Researcher: The target is 5-hydroxyisourate hydrolase from Pseudomonadota: MSGSGRLTTHVLDTTHGRPGAGIAVTLYRIDGERRERLTQTRTNADGRCDAPLLAGADLTPGVYELVFEAGDYFRASGLEIVEPAFLDVVPIRFGVANADQHYHVPLLVSPYSYSTYRGS

The starting design is a 69-residue minibinder: QNFTPRERRQHAEFAAGAMQELARQSSAPGLERALRRILARMRVSGKLRRHLRRLIPFLVRFFADDLAQ

The predicted pose of the binder on its target:
């Protein structure tokens, strides 16, 4: 079972009722006060990343943080956003206890609200 | 979409309620029926109702891999 886990995300743009395509996503490892960038990518046309953010031996127990550039996404969509945006950079910090499991950490987002849950 | 503050709250409440409903449903058609029932009970503007009705199939697809087995 070791090396079978992975970390994935998926973005739904609840304002437009469509996948959150082209949103910038950065993954960090958190160790106390240290915040190490592990990867940076953009969602594809389905609002997913083309590859898992981490897979196999790269996923280890610990604390991680996903950072979504939601404000830039909504501005690019042509939405009028009052500045500073209420939701501009959206961080989701979460723990991985069992690195042989699939951690799906999705984002449902609008300019005024967001939600996440642990999927699989 | 230019929604009022009340409409924005109701939009957010619907999205959150859909997440809660995910834990109760085992199939995409079941989730869809549940979300349509929830929407039918809500007192929302015509504009918001049309938007949320359009959102339901995307929510169902978005949650599909996480439906209870």
């Amino acid at each position: 079972m070791s090396g079978s886990g992975r970390l994935t995300t998926h973005v739904l743009d609840t304002t437009h009722g469509r996948p959150g395509a082209g949103i910038a996503v950065t993954l960090y490892r958190i160790d106390g006060e240290r915040r190490e960038r592990l990867t940076q990518t953009r969602t594809n046309a389905d609002g997913r990343c083309d590859a898992p953010l981490l897979a196999g031996a790269d996923l280890t127990p610990g604390v991680y943080e996903l950072v979504f550039e939601a404000g830039d996404y909504f501005r690019a969509s042509g939405l009028e956003i009052v500045e500073p945006a209420f939701l501009d950079v959206v961080p989701i910090r979460f723990g991985v206890a069992n690195a042989d499991q699939h951690y799906h950490v999705p984002l449902l987002v609008s300019p005024y609200s967001y939600s996440t849950y642990r999927g699989s | 979409q230019n929604f009022t503050p009340r409409e924005r709250r109701q939009h957010a409440e619907f999205a959150a309620g859909a997440m809660q409903e995910l834990a109760r449903q085992s199939s995409a058609p079941g989730l869809e029926r549940a979300l349509r029932r929830i929407l039918a009970r809500m007192r929302v503007s015509g504009k918001l109702r049309r938007h949320l009705r359009r959102l339901i199939p995307f929510l169902v697809r978005f949650f599909a891999d996480d439906l209870a087995q």

How does it sit?

Modeller: All structures and outcomes here are computed predictions, with no binding measurements behind them. On the binder's helix 1, R8 and H11 meet target Y112, while M19 and L22 lie against target Y117. Helix 3 runs from target T14 past L12 to R48. Binder H11 and H51 both hydrogen-bond to the backbone of target T14.

Researcher: What does the step with binder mutations H51F and F62M do?

Modeller: H51 also touches target T15, and F62 covers target H10, V11, L12, P106 and L108. The pair is predicted to be neutral, so the start remains the working design. F51 loses the hydrogen bond, and M62 keeps only H10, L12 and L108. The contacts don't explain why these losses are tolerated.

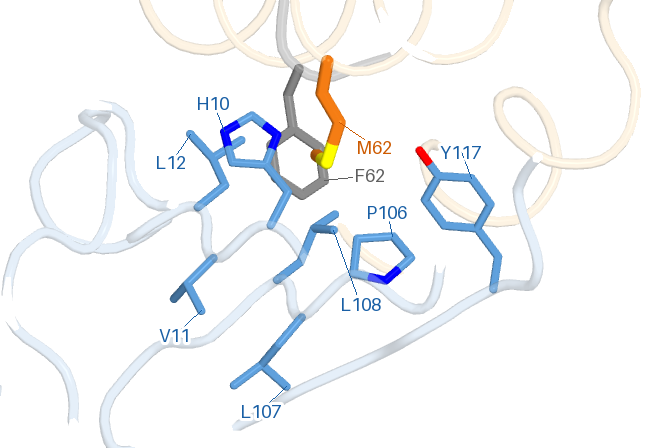
F62M is shown near target H10, L12 and L108, with the old side chain gray, the new one orange and target residues blue. These views use one predicted model apiece and draw its polar contacts as dashes; only those that persist from model to model count as bonds in the text.

Researcher: And R8L with F63Y?

Modeller: R8 rests on target Y112, and F63 on target Y117. This variant comes out behind in the prediction. It cannot be placed reliably on the target, so its contacts offer no explanation.

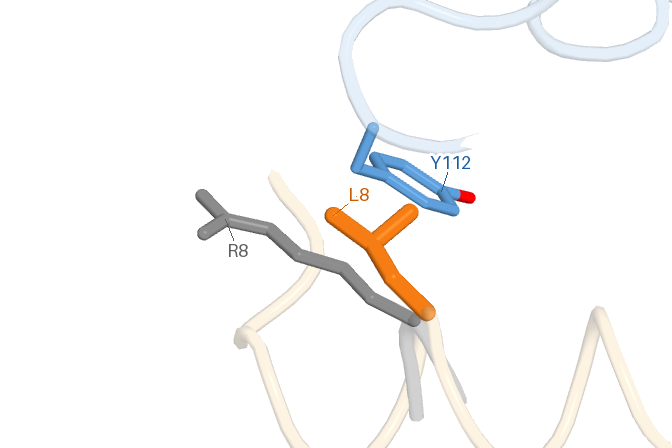
R8L is shown beside target Y112, with the variant laid onto the earlier design's pose.

Researcher: What about M19A and L22M?

Modeller: Both original residues touch target Y117, and M19 also reaches S115. The predicted effect is strongly positive, and this becomes the working design. Binder A19, M22 and A23 all meet Y117, while D66 gains a hydrogen bond to target H10 and takes over the R48 salt bridge from binder D65. Less bulk at 19 may let the helices settle differently, though neither mutation is isolated.

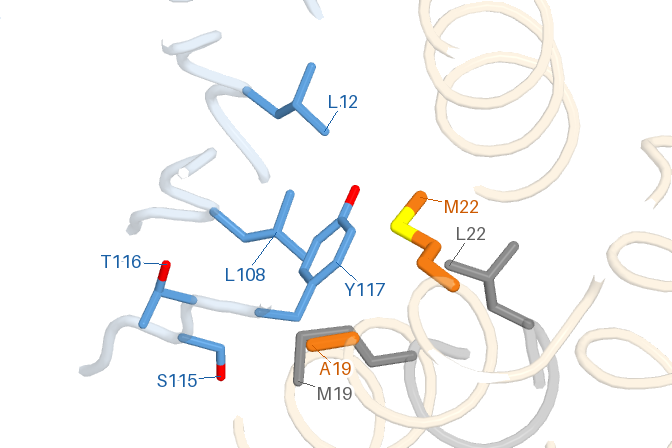
M19A and L22M are shown with target L108, S115 and Y117.

Researcher: How do M22R and F62A fare?

Modeller: M22 lies against target Y117, and F62 now against target H10, L12 and P19. The calculation disfavors the pair. R22 trades the ring contact for a hydrogen bond to the backbone of target G119, and A62 reaches only L12. Binder A23 also leaves Y117, so poorer cover of that ring may contribute.

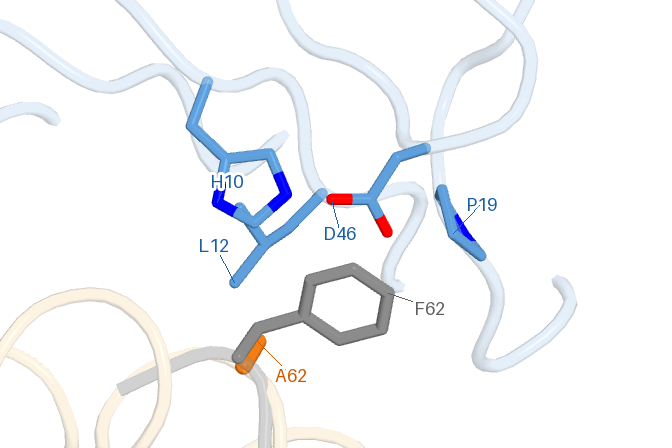
F62A is shown with target H10, L12, P19 and D46.

Researcher: What happens with A23R and H51R?

Modeller: A23 touches target Y117, and H51 bonds to the backbone of target T14. This step is predicted to weaken binding greatly. Neither arginine keeps those contacts, and binder D66 loses its links to target H10 and R48. Long, charged side chains probably fit poorly at one or both sites.

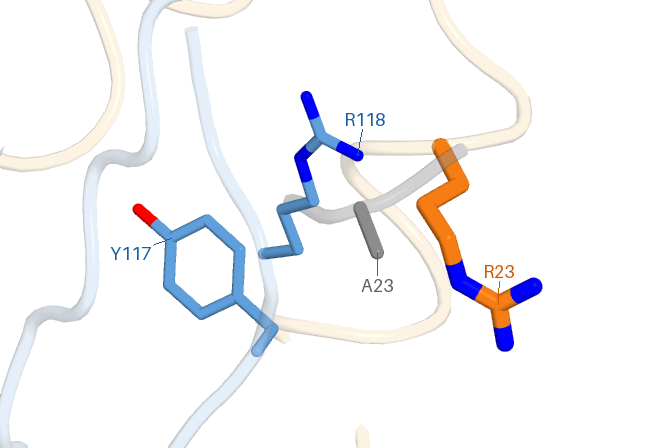
A23R is shown near target Y117 and R118.

Researcher: And A12D with D65E?

Modeller: A12 only grazes target S113, as D65 does target R48. The predicted effect is negative. D12 hydrogen-bonds to target S110 and the E65 backbone to R48, but binder H51 loses its bond to target T14. The new bonds may not repay that loss and the cost of stripping water from a carboxylate.

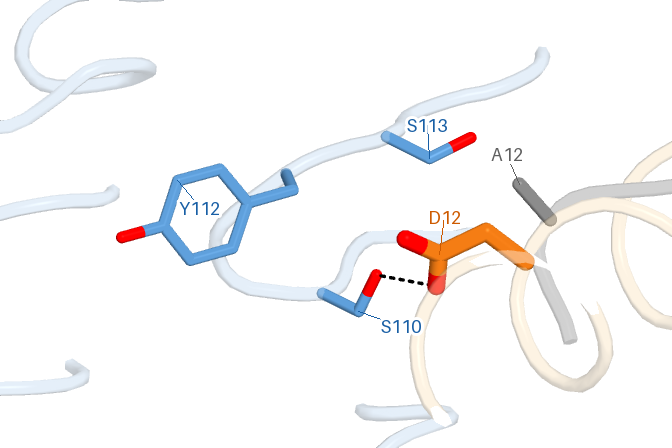
A12D is shown with target S110, Y112 and S113.

Researcher: What of L55Y and Q69S?

Modeller: L55 sits on target T14. Q69 lies against target R48 and bonds through its backbone to target R6. The variant comes out far behind in the prediction. Y55 extends to target G17, S69 scarcely reaches its neighbours, and binder H51 loses its T14 bond. The larger ring may displace that histidine, though the shortened residue 69 could also matter.

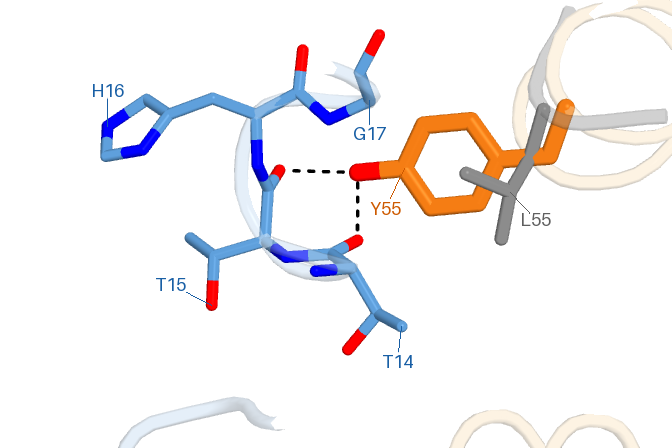
L55Y is shown beside target T14, T15, H16 and G17.

Researcher: How about A12L and D66L?

Modeller: A12 brushes target S113, while D66 hydrogen-bonds to target H10 and H104 and pairs with R48. These mutations are predicted to be strongly deleterious, and no dependable arrangement of the complex emerges. Leucine cannot supply the aspartate's polar bonds, a plausible cause, although A12L may contribute.

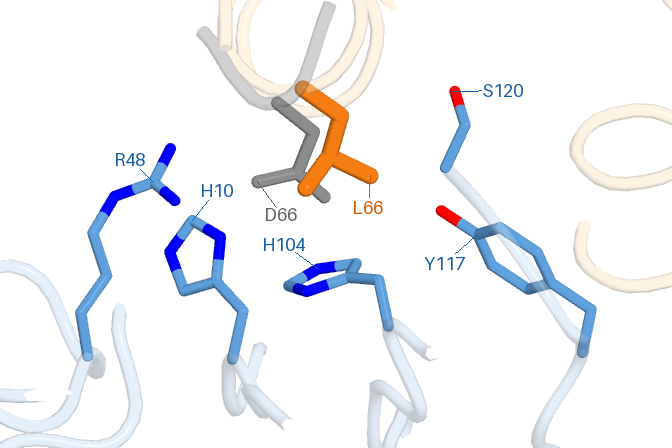
D66L is shown with target H10, R48 and H104.

Researcher: And D66S together with Q69W?

Modeller: D66 has those same partners, and Q69 contacts target R6 and R48. The calculation strongly disfavors this step. S66 makes only glancing contact, and W69 rests on R6 without the backbone bond. Serine is polar, but probably too short, and lacks the charge to replace aspartate.

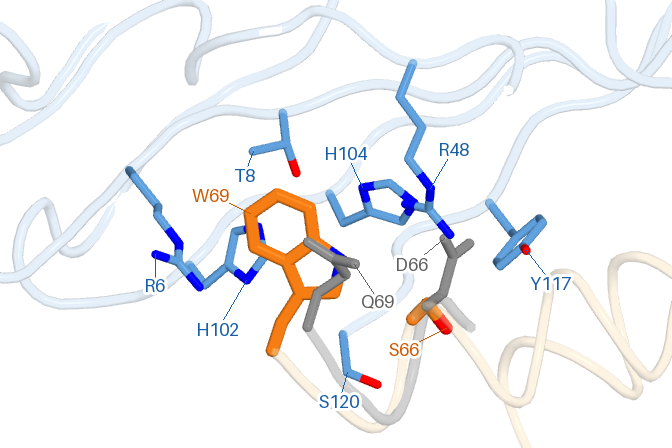
D66S and Q69W are shown near target R6, R48 and H104.

Researcher: What do F62Y and D65M do?

Modeller: F62 covers target H10, L12 and P19, while D65 skims target R48. The pair is predicted to strengthen binding and is carried into the working design. Y62 keeps the ring's contacts and adds target D46, M65 lightly touches D46 and R48, and binder M22 gains target L108. Extra packing or removing a negative charge near D46 could be responsible.

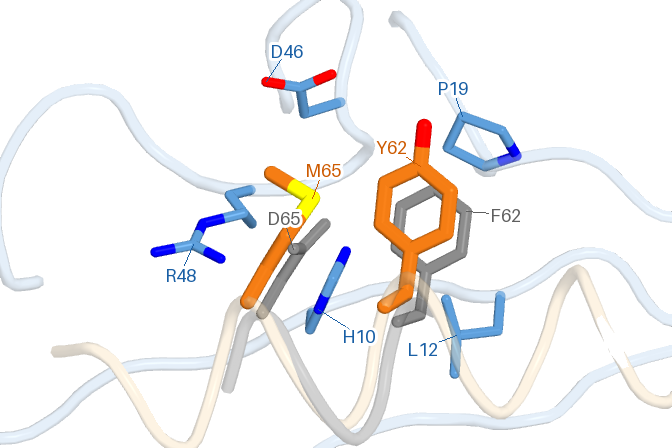
F62Y and D65M are shown with target H10, L12, P19, D46 and R48.

Researcher: What about A15G and A23K?

Modeller: A15 just reaches target L108 and S115, and A23 meets target Y117. The predicted effect is large and negative. Both positions keep similar contacts, but binder Y62 leaves target D46 and Q69 loses its bond to target R6. Glycine may destabilize helix 1, or lysine's bulk may shift it.

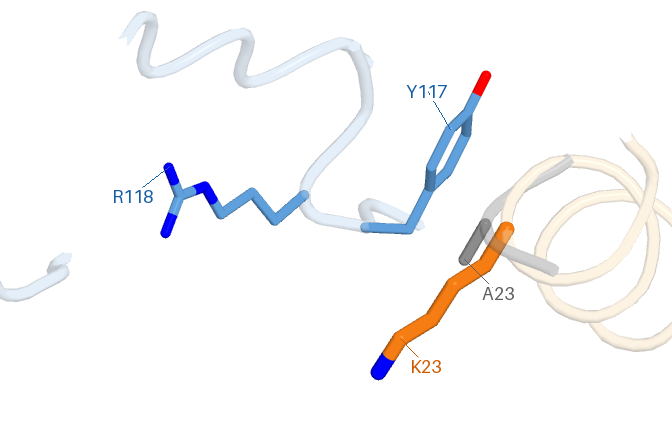
A23K is shown beside target Y117 and R118.

Researcher: And A16R with G30D?

Modeller: A16 grazes target S115, and G30, on helix 2, has no lasting target contact. The prediction is about level, so the working design stays. R16 still only brushes S115 and D30 finds no partner, which suggests both lie outside the main interface.

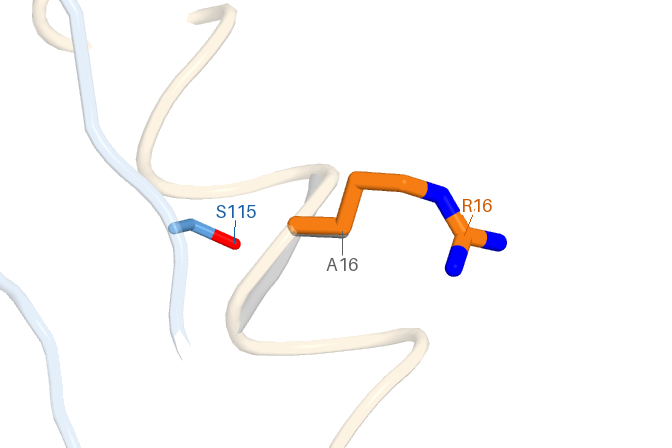
A16R is shown near target S115.

Researcher: How do A15V and Y62A compare?

Modeller: A15 has faint contact with target L108 and S115, while Y62 spans target H10, L12, P19 and D46. The variant comes out ahead in the prediction and becomes the working design. V15 fits against target T14 and L108, A62 retains L12, and binder M65 settles onto D46. Valine may fill enough space to offset losing the ring. Alanine at 62 also appears in a disfavored pair, so its own effect is unclear.

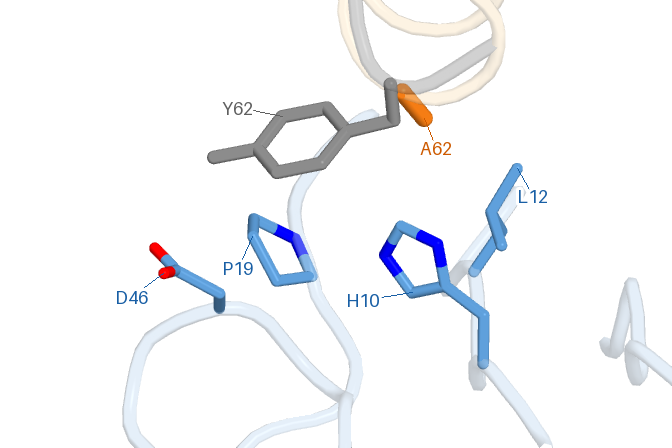
Y62A is shown with target H10, L12, P19 and D46.

Researcher: What happens with F58Q and D66Q?

Modeller: F58 lies across target L12, G17, R18 and P19, and D66 bonds to target H10 and H104. This step is predicted to be deleterious. Q58 keeps only G17, and Q66 holds H104 but loses H10. Reduced aromatic packing and the missing carboxylate are both plausible causes.

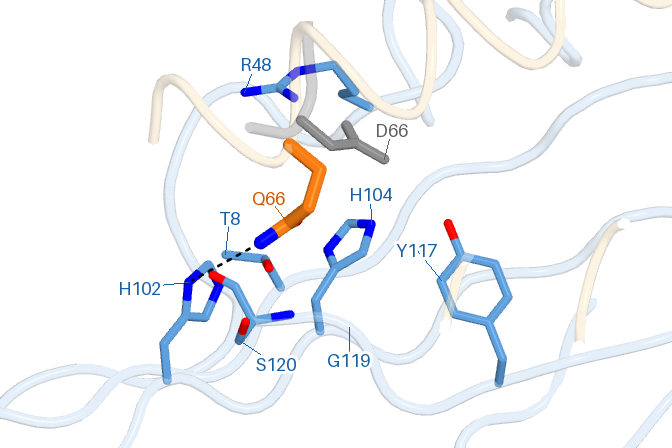
D66Q is shown near target R48, H104 and S120.

Researcher: And A16Q with L55Y?

Modeller: A16 skims target S115, and L55 rests on target T14. The pair falls far behind in the prediction. Q16 changes little locally. Y55 bonds to the backbone of target T14 and T15, yet binder H51 loses its own T14 bond. Both Y55 variants share that loss, suggesting tyrosine disrupts this site.

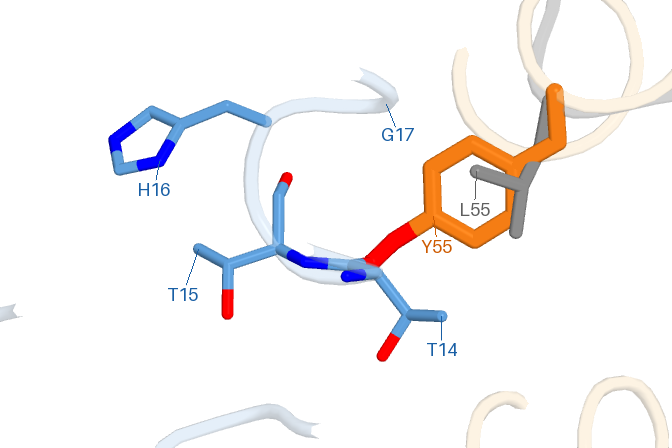
L55Y is shown with target T14, T15, H16 and G17.

Researcher: What about A23G and M65D?

Modeller: A23 touches target Y117, and M65 target D46. The predicted effect is neutral, leaving the working design unchanged. G23 hardly reaches Y117, D65 puts a like charge near D46, and binder D66 loses target H10. A new bond from the binder's A62 backbone to target R48 may compensate, but the contacts don't fully explain the tie.

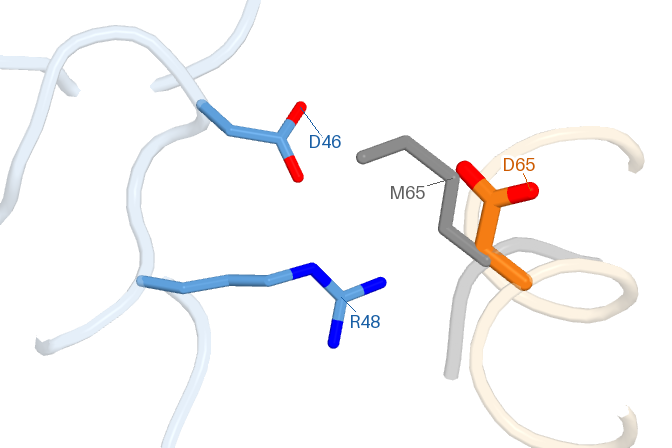
M65D is shown beside target D46 and R48.

Researcher: Which design ranks best overall?

Modeller: The one carrying A15V, M19A, L22M, F62A and D65M relative to the start, which it far outranks in the prediction. Its sequence is: QNFTPRERRQHAEFVAGAAQEMARQSSAPGLERALRRILARMRVSGKLRRHLRRLIPFLVRAFAMDLAQ

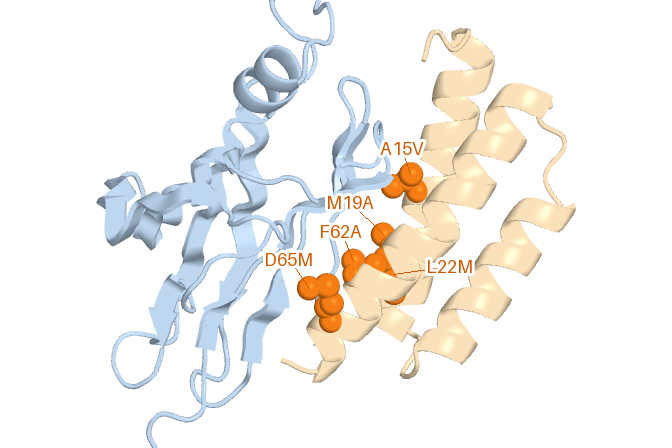
The whole final complex is shown with the target pale blue, the binder pale orange and side chains that differ from the start as orange spheres.

Researcher: So what does this target want from a binder?

Modeller: With mutations paired, single-position preferences are inferences. On helix 1, the predictions favor nonpolar side chains of fitting size: valine at 15 against target T14 and L108, alanine at 19, and M22 and A23 against target Y117. Binder R8 stays on target Y112, and H11 bonds to the backbone of target T14.

On helix 3, they favor aspartate at 66 for target H10 and H104, phenylalanine at 58 over target L12 and G17 to P19, and leucine at 55 beside the H51 bond to target T14, although a variant with F51 is tolerated. Position 62 need not be aromatic, and 65 accepts methionine or aspartate in the settings seen. The predictions argue against replacing D66, putting tyrosine at 55, or placing long, positively charged side chains at 22 or 23. Added hydrogen bonds bring no predicted gain in the variants where they displace binder H51 from target T14.